Variants of a nanobody designed against the putative N-acetyltransferase YvbK

The target was YvbK, a putative N-acetyltransferase from Gammaproteobacteria. The site spanned several strands bearing charged and hydrophobic side chains, together with two helical segments and nearby loops. All structures and outcomes described here were computed, and none was checked by experiment.

Target sequence: MQFIEVKSSQIPLDLLLEADPSEASISSYLSESWCFSALDNERILAACIVKPEPQNLAEIFNVSVYPELQGRGIGSQLLKSVLSQLPSKGITRVELGTGTFGYQLTYYQRLGFRVDSIIKDHFLLNYPEPIYENGIQHKDMLRLYAQI

Starting nanobody sequence: QLQLQESGPGLVKPSETLSLTCTVSGGSVSSEGYIWGWIRQPPGKGLEWIGHINHIERTLYNPSLENRVTISVDTSKNQFSLKLSSVTAADTAVYYCARANNRRAPDFGDRSYYRGQGTLVTVSS

Backbone model:
């Protein structure tokens, strides 16, 4: 399994939709982003979309693994590889937003991310329809960070 | 390349309405994932957030200003605007329009945003 940067055109949309259900949202951040992948026999199994921001900051917008491959550490290995590559691109701080519950919150914290702040009502303001996970409506976003 | 350009009168009389427009090029005001907002810097002071509007035209305003502020979008001209009513000398400032992703601080407090060059608005008789 290889962890490499690829062109955004090489990443299947159905993979990115695993982490972000909005195609419009995906297209908004996919431009001008670095796109990283986990490959096995030339098949992309996982993707991580990272957009550079001013002041040596990068934002992780999407970390996705196909459902049949989840729970095997592929996403963690990919994200560790990404975090090791970002300093050579001039990045000193990485940030992301995630929901206040779900497996993603634990996942990022195991990789060394910490809670920075909360964006109250993020999902209520920025999505026209309610978003549910495990029967619970997402409302607030947690901002997480890692120094690198 | 994203460019943001403020336009509007540089002088406004007390009690009147301050009105500014931001023209966007190299991007779209209707793009999902972004907020479009206004910040200002009074002379000798730090930046103050005014408010923002998102791609579905929902707004969030600084509570200290919300009774006087309206932010709106004109998608046909790819512009968004600020109206600040009942101005006083305290509203004299450099005004900036800005874009941030909607996953950042809604008040632009984390400084992760793109902004225009700014325009000075003086409130004076």
């Amino acid at each position: 399994m290889q962890f490499i940067e690829v062109k955004s055109s090489q990443i299947p949309l159905d993979l990115l939709l695993e982490a972000d259900p909005s195609e419009a949202s995906i297209s908004s951040y996919l431009s001008e982003s670095w796109c990283f992948s986990a490959l096995d026999n030339e098949r992309i199994l996982a993707a991580c979309i990272v957009k550079p921001e001013p002041q040596n900051l990068a934002e992780i917008f999407n970390v996705s693994v196909y459902p049949e491959l989840q729970g095997r550490g592929i996403g963690s290995q990919l994200l560790k590889s990404v975090l090791s590559q970002l300093p050579s691109k001039g990045i000193t701080r990485v940030e992301l937003g995630t929901g206040t519950f779900g497996y993603q919150l634990t996942y990022y914290q195991r990789l060394g991310f910490r809670v920075d702040s909360i964006i109250k009502d993020h999902f209520l303001l920025n999505y026209p329809e309610p978003i549910y996970e495990n029967g619970i409506q997402h409302k607030d976003m947690l901002r997480l960070y890692a120094q690198i | 390349q994203l460019q943001l350009q403020e336009s509007g009168p540089g002088l406004v009389k007390p009690s009147e309405t301050l009105s500014l427009t931001c023209t966007v090029s190299g991007g779209s005001v209707s793009s999902e994932g972004y907020i479009w907002g206004w910040i200002r810097q009074p002379p000798g002071k730090g930046l103050e957030w005014i408010g923002h509007i998102n791609h579905i035209e929902r707004t969030l305003y600084n509570p200290s200003l919300e009774n006087r502020v309206t932010i709106s979008v004109d998608t046909s001209k790819n512009q968004f605007s600020l109206k600040l009513s009942s101005v006083t000398a305290a509203d004299t400032a450099v005004y900036y329009c800005a874009r941030a992703n909607n996953r950042r601080a809604p008040d632009f407090g984390d400084r992760s945003y793109y902004r225009g060059q700014g325009t000075l608005v003086t409130v004076s008789s």

In the starting model, the nanobody's CDR1 loop met the target helix containing A24 and S25, and CDR2 met the target stretch from L124 to P128. CDR3 lay across the strands, near target E59, F61, E95 and M141. Each round applied edits to the current lead, initially the starting nanobody, and was judged against it. Below, residues belong to the nanobody unless identified as the target's.

Round 1 combined N102I, R103F, R111S and S112F in CDR3. N102 had hydrogen-bonded to target H122 and N126. R103 had rested against target F61 and M141, with hydrogen bonds to target F61 and R143, while R111 and S112 only grazed the surface. The result was a large predicted loss, and the variant could not be placed reliably on the target. Removing polar groups at 102 and 103 may have contributed, although the edits were not separated.

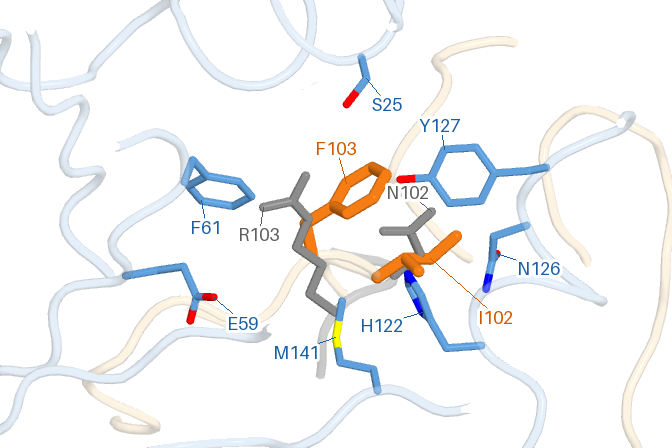
R103F and N102I overlaid on the lead's pose near target F61, H122, N126 and M141, with old side chains in gray, new ones in orange and target residues in blue. Each close-up shows one of several predicted models, with close polar atoms joined by dashes; the text follows the consensus of the predictions, so the two can differ.

Round 2 made the edit Y114H, at a CDR3 tyrosine that leaned on target P54. The prediction was essentially unchanged, and the edit was not kept. The histidine made no consistent contact, suggesting that the packing against this target proline mattered little.

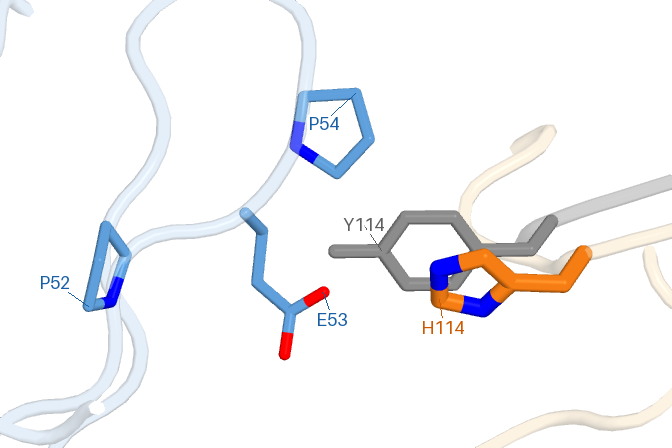
Y114H beside target P52, E53 and P54.

In round 3, Y34S replaced a CDR1 tyrosine that hydrogen-bonded to target K51. A large predicted loss followed, with no dependable model of the complex. Serine retains a hydroxyl but has neither the reach nor the bulk of the aromatic side chain, and either could have mattered.

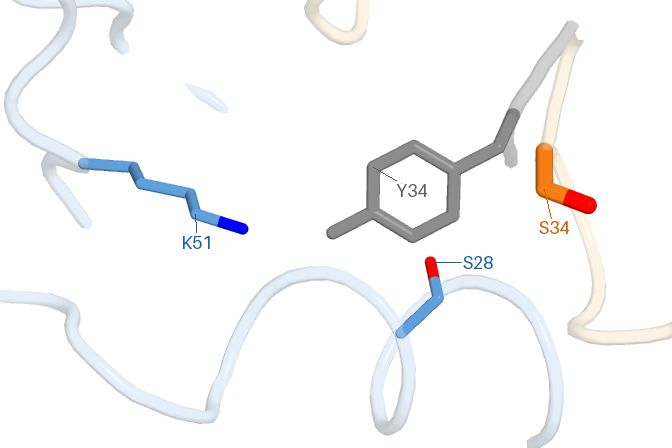
Y34S overlaid on the lead's pose near target S28 and K51.

Round 4 introduced I56L, R103F, R104G and Y113F. R103 had lain against target F61 and M141, and R104 had formed salt bridges with target E59 and E95. I56 in CDR2 and Y113 in CDR3 had made only glancing contacts. The set produced a large predicted loss and left the binding geometry uncertain. Removing two arginines beside an acidic patch was a plausible cause.

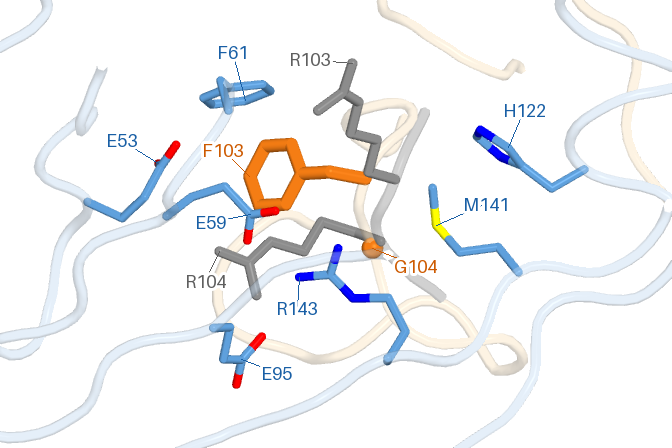
R103F and R104G with target E59, F61, E95, M141 and R143.

Round 5 tested R103F alone, replacing the arginine that lay on target F61 and M141 and hydrogen-bonded to the backbone of the former. The predicted loss was large, and no reliable pose emerged. Phenylalanine might seem suited to those hydrophobic neighbours, but the position probably needed arginine's combination of a flexible stem and a charged, hydrogen-bonding tip.

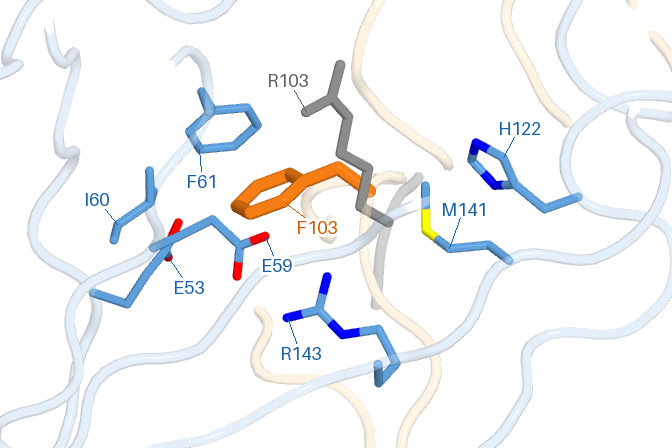
R103F overlaid on the lead's pose among target E59, F61, M141 and R143.

Round 6 changed all three loops through E32Y, Y34M, R58L and N101D. E32 had hydrogen-bonded to target S22, S25 and S28, Y34 to target K51, R58 to the target backbone around L125, and N101 to target E53. This variant showed a large predicted loss, and its contacts could not be assigned. Disturbing polar contacts across so much of the site may explain the result.

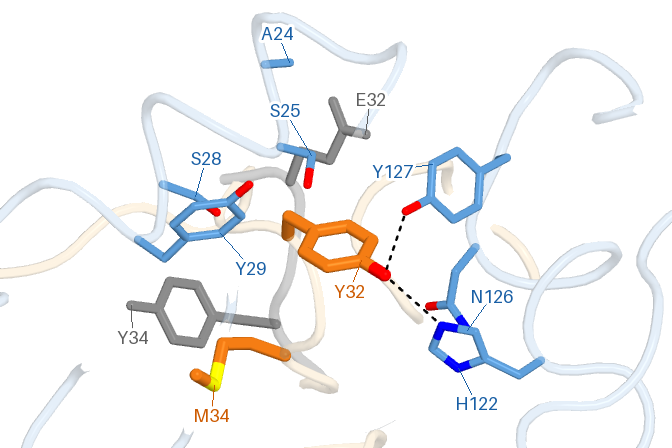
E32Y and Y34M with target A24, S25, S28 and Y29.

The edits in round 7 were E32T, Y34D, P106Y and S112K. E32 and Y34 had supplied the CDR1 hydrogen bonds, P106 had rested on target I119, and S112 had brushed target E53 and L57. Together the edits caused a large predicted loss, with no trustworthy placement. Loss of the ring at 34 would fit round 3, though a bulky tyrosine at 106 could also have disturbed CDR3.

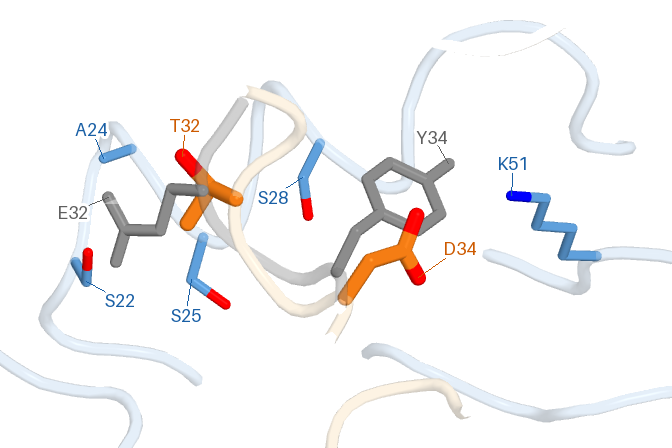
E32T and Y34D near target S22, A24, S25, S28 and K51.

Round 8 examined R58L by itself. This CDR2 arginine had hydrogen-bonded to the backbone of target L124, L125 and Y127 while lying against target L125. The outcome was a large predicted loss, and the complex was poorly defined. Leucine offers hydrophobic contact, but its side chain cannot donate hydrogen bonds to carbonyls at the end of a helix, which was probably the arginine's main role.

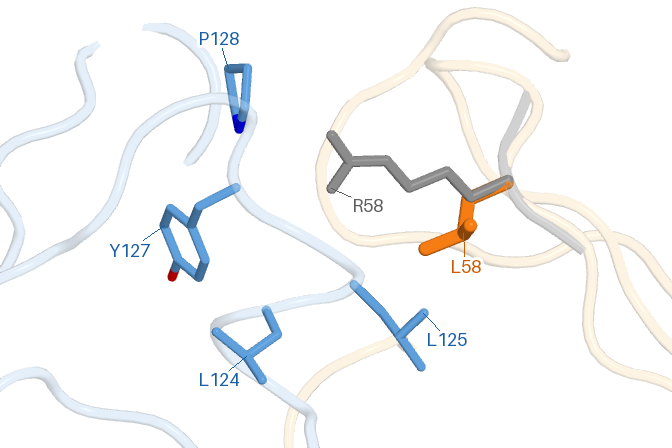
R58L overlaid on the lead's pose beside target L124, L125, Y127 and P128.

In round 9, R103G removed the side chain that had reached target F61 and M141. A large predicted loss resulted, without a credible pose. Since both glycine and phenylalanine fared badly, crowding by the ring was unlikely to be the whole explanation for round 5, and the arginine itself appeared important.

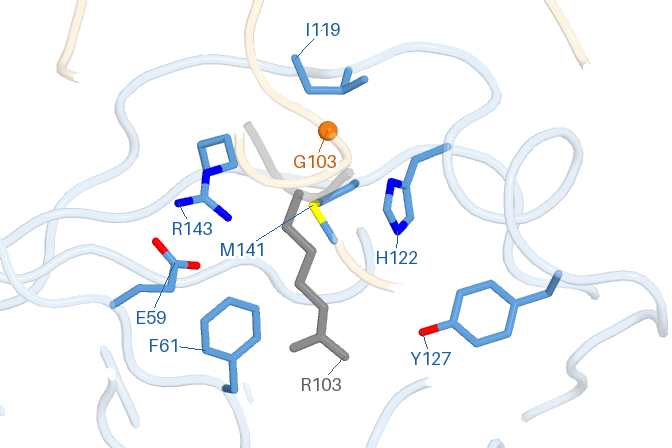
R103G with target E59, F61, M141 and R143.

Round 10 made the CDR2 edit N54D, where asparagine had hydrogen-bonded to target N126 and the backbone of target L125. It brought a large predicted loss and an uncertain placement. Aspartate has nearly the same shape, but it trades a hydrogen-bond donor for a negative charge, probably a poor match for a backbone carbonyl.

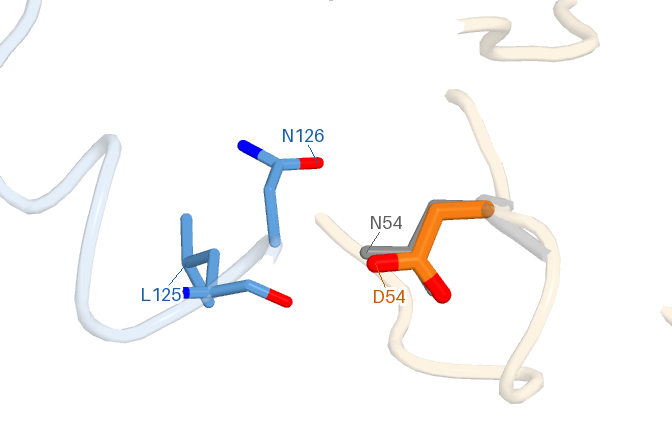
N54D overlaid on the lead's pose next to target L125 and N126.

Round 11 paired N101L with D107Y in CDR3. N101 had hydrogen-bonded to target E53 and touched target F61, whereas D107 had no persistent partner on the target. The pair gave a large predicted loss, leaving no interpretable contacts. Leucine may have been ill suited to the charged surroundings, or the tyrosine may have altered the loop's shape.

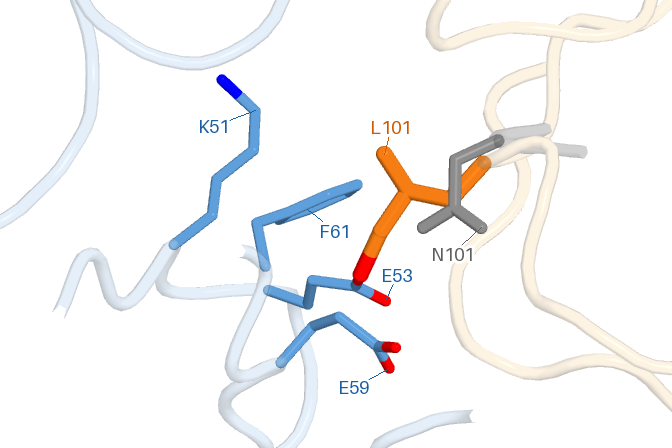
N101L among target K51, E53, E59 and F61.

Round 12 introduced S112G, at a CDR3 serine that only skimmed target E53 and L57. This yielded a predicted gain, and the variant became the current lead. The glycine backbone hydrogen-bonded to target Q55. R103 also gained contact with target H122, and R111 settled against target R93 despite their like charges. Glycine's conformational freedom may have let the loop fit the surface more closely.

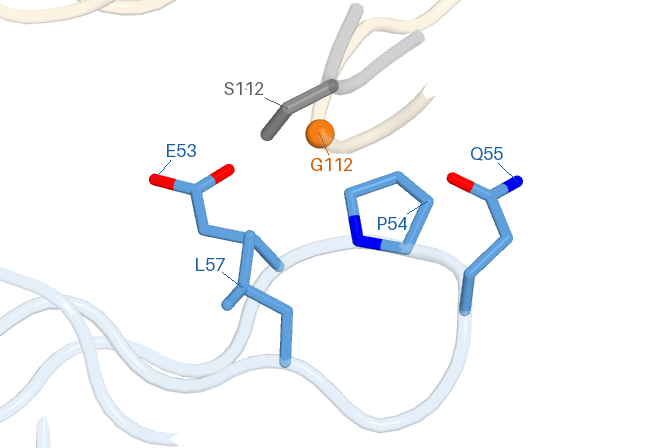
S112G near target E53, P54, Q55 and L57.

Round 13 applied E32A, H55Y, I56L and A100G. E32 had hydrogen-bonded to target S22 and S25 and lain against target A24 and S25. In CDR2, H55 had scarcely reached target N126 and I56 had rested on target P128, while A100 in CDR3 had no regular contact. The predicted gain was large, and all four edits entered the current lead.

A32 and Y55 now both touched target A24, and L56 extended across target N126, Y127 and P128. G100 made no lasting contact. N102 gained a hydrogen bond to target N126, and R103 gained a salt bridge to target E59 and a hydrogen bond to the backbone of target I60. Y34 lost its bond to target K51, and N101 lost its contacts with target E53 and F61. Better nonpolar packing and a better seated R103 may have outweighed these losses, but no single edit could be credited. The result also hinted that the value of Y34 lay in more than its hydrogen bond.

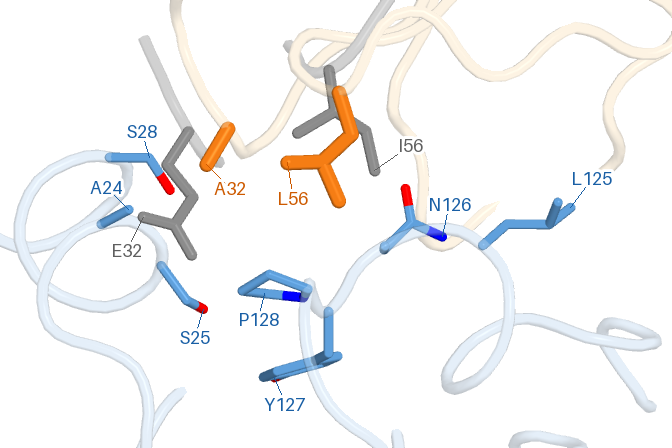
E32A and I56L with target A24, S25, N126, Y127 and P128.

Round 14 combined I35V and N102P. I35 in CDR1 had no stable target contact, while N102 had touched and hydrogen-bonded to target N126 and bonded through its backbone to target H122. A predicted gain followed, and both edits were carried into the current lead. P102 kept only the backbone bond, and V35 stayed out of contact. D110 gained a hydrogen bond to target Q55 and R111 met target L57, while R103 lost its bond to target I60. Proline may have held CDR3 in a favorable shape, although valine could have contributed through the nanobody's internal packing.

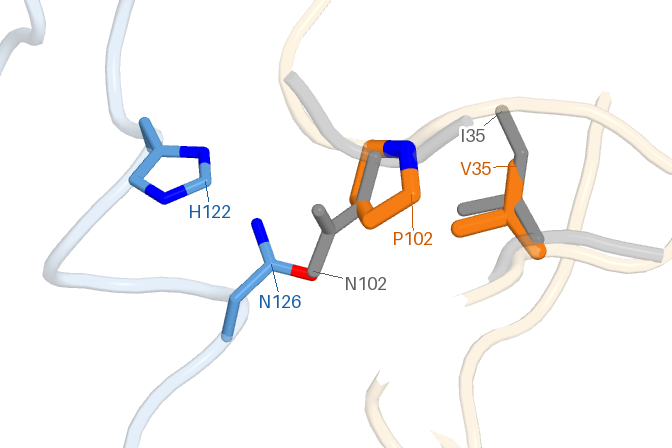
N102P and I35V, shown with target H122 and N126.

In round 15, R103D and R111M replaced two CDR3 arginines. R103 had formed a salt bridge with target E59 and lain on target F61 and M141. R111 had paired with target E95 and touched target L57. The variant suffered a large predicted loss and could not be positioned with confidence. Neither new residue could keep its salt bridge, and the aspartate was probably repelled by target E59.

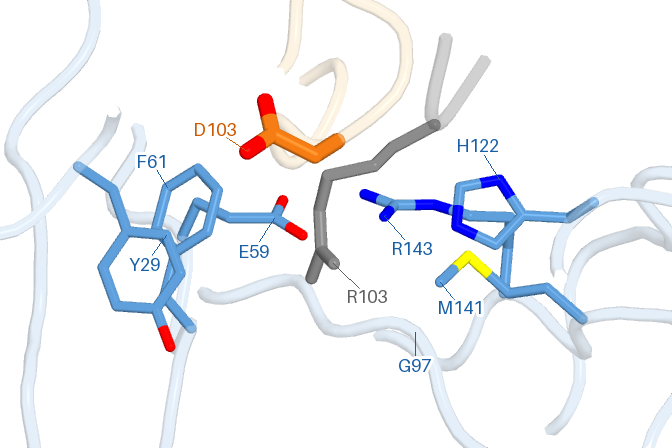
R103D overlaid on the lead's pose near target E59, F61, M141 and R143.

Round 16 comprised A32H, Y55F, R103D and D110H. A32 and Y55 had contacted target A24, R103 had paired with target E59, and D110 had hydrogen-bonded to target Q55. The predicted loss was again large, and the pose unresolved. The charge reversal shared with round 15 was the likeliest cause, although histidine might also have crowded position 32.

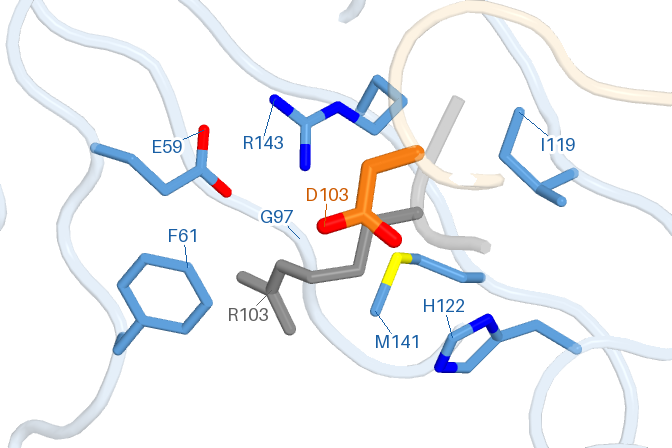
R103D overlaid on the lead's pose with target E59, F61, I119, H122 and M141.

Round 17 joined the reversion Y55H to P102V. Y55 had rested on target A24, and the P102 backbone had bonded to target H122. The result was a large predicted loss, so the current lead stood. H55 only brushed target N126, whereas V102 kept the backbone bond and added packing against target H122 and N126. R103 regained its bond to target I60, and D110 lost its bond to target Q55. The contacts alone did not explain so large a loss, which may have reflected the missing tyrosine packing, a less constrained CDR3, or both.

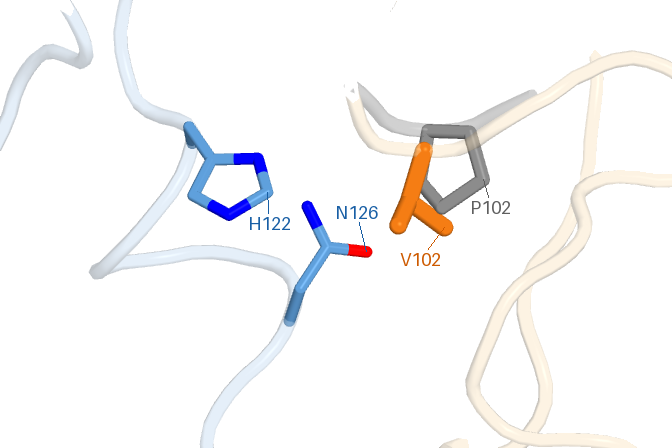
P102V beside target H122 and N126.

The best design overall was that of round 14, carrying E32A, I35V, H55Y, I56L, A100G, N102P and S112G. It showed a large predicted gain over the start and had a confidently modelled interface.

Final nanobody sequence: QLQLQESGPGLVKPSETLSLTCTVSGGSVSSAGYVWGWIRQPPGKGLEWIGHINYLERTLYNPSLENRVTISVDTSKNQFSLKLSSVTAADTAVYYCARGNPRRAPDFGDRGYYRGQGTLVTVSS

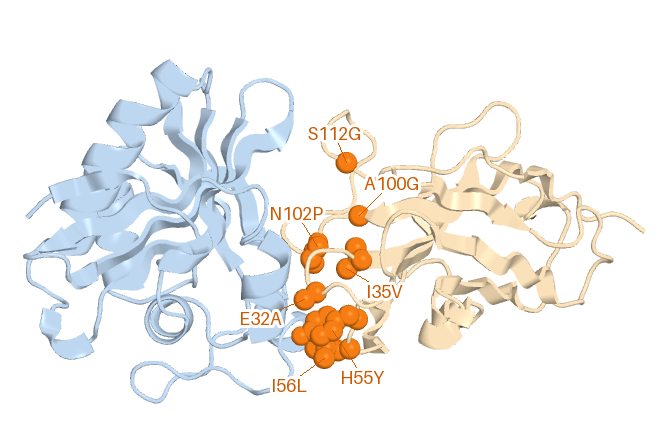
The whole final complex, with the target in pale blue, the nanobody in pale orange and side chains that differ from the start as orange spheres.

The predictions favored a binder that presented arginines to the target's acidic strand residues. R103 had the strongest support, pairing with target E59 while lying against target F61 and M141. R104 and R111 added salt bridges to the same patch, although neither was edited alone. In CDR2, the predictions favored the hydrogen-bond donors N54 and R58 facing the target backbone around L125, and in CDR1 they favored keeping tyrosine at 34.

Around these positions, the preferred residues were alanine at 32 and tyrosine at 55 against target A24, leucine at 56 against target P128, and proline at 102 and glycine at 112, which probably shaped CDR3. Of these, only the glycine was tested in isolation. The predictions argued against aromatic, very small or acidic replacements at 103, a negative charge at 54, a purely hydrophobic side chain at 58, and a small one at 34.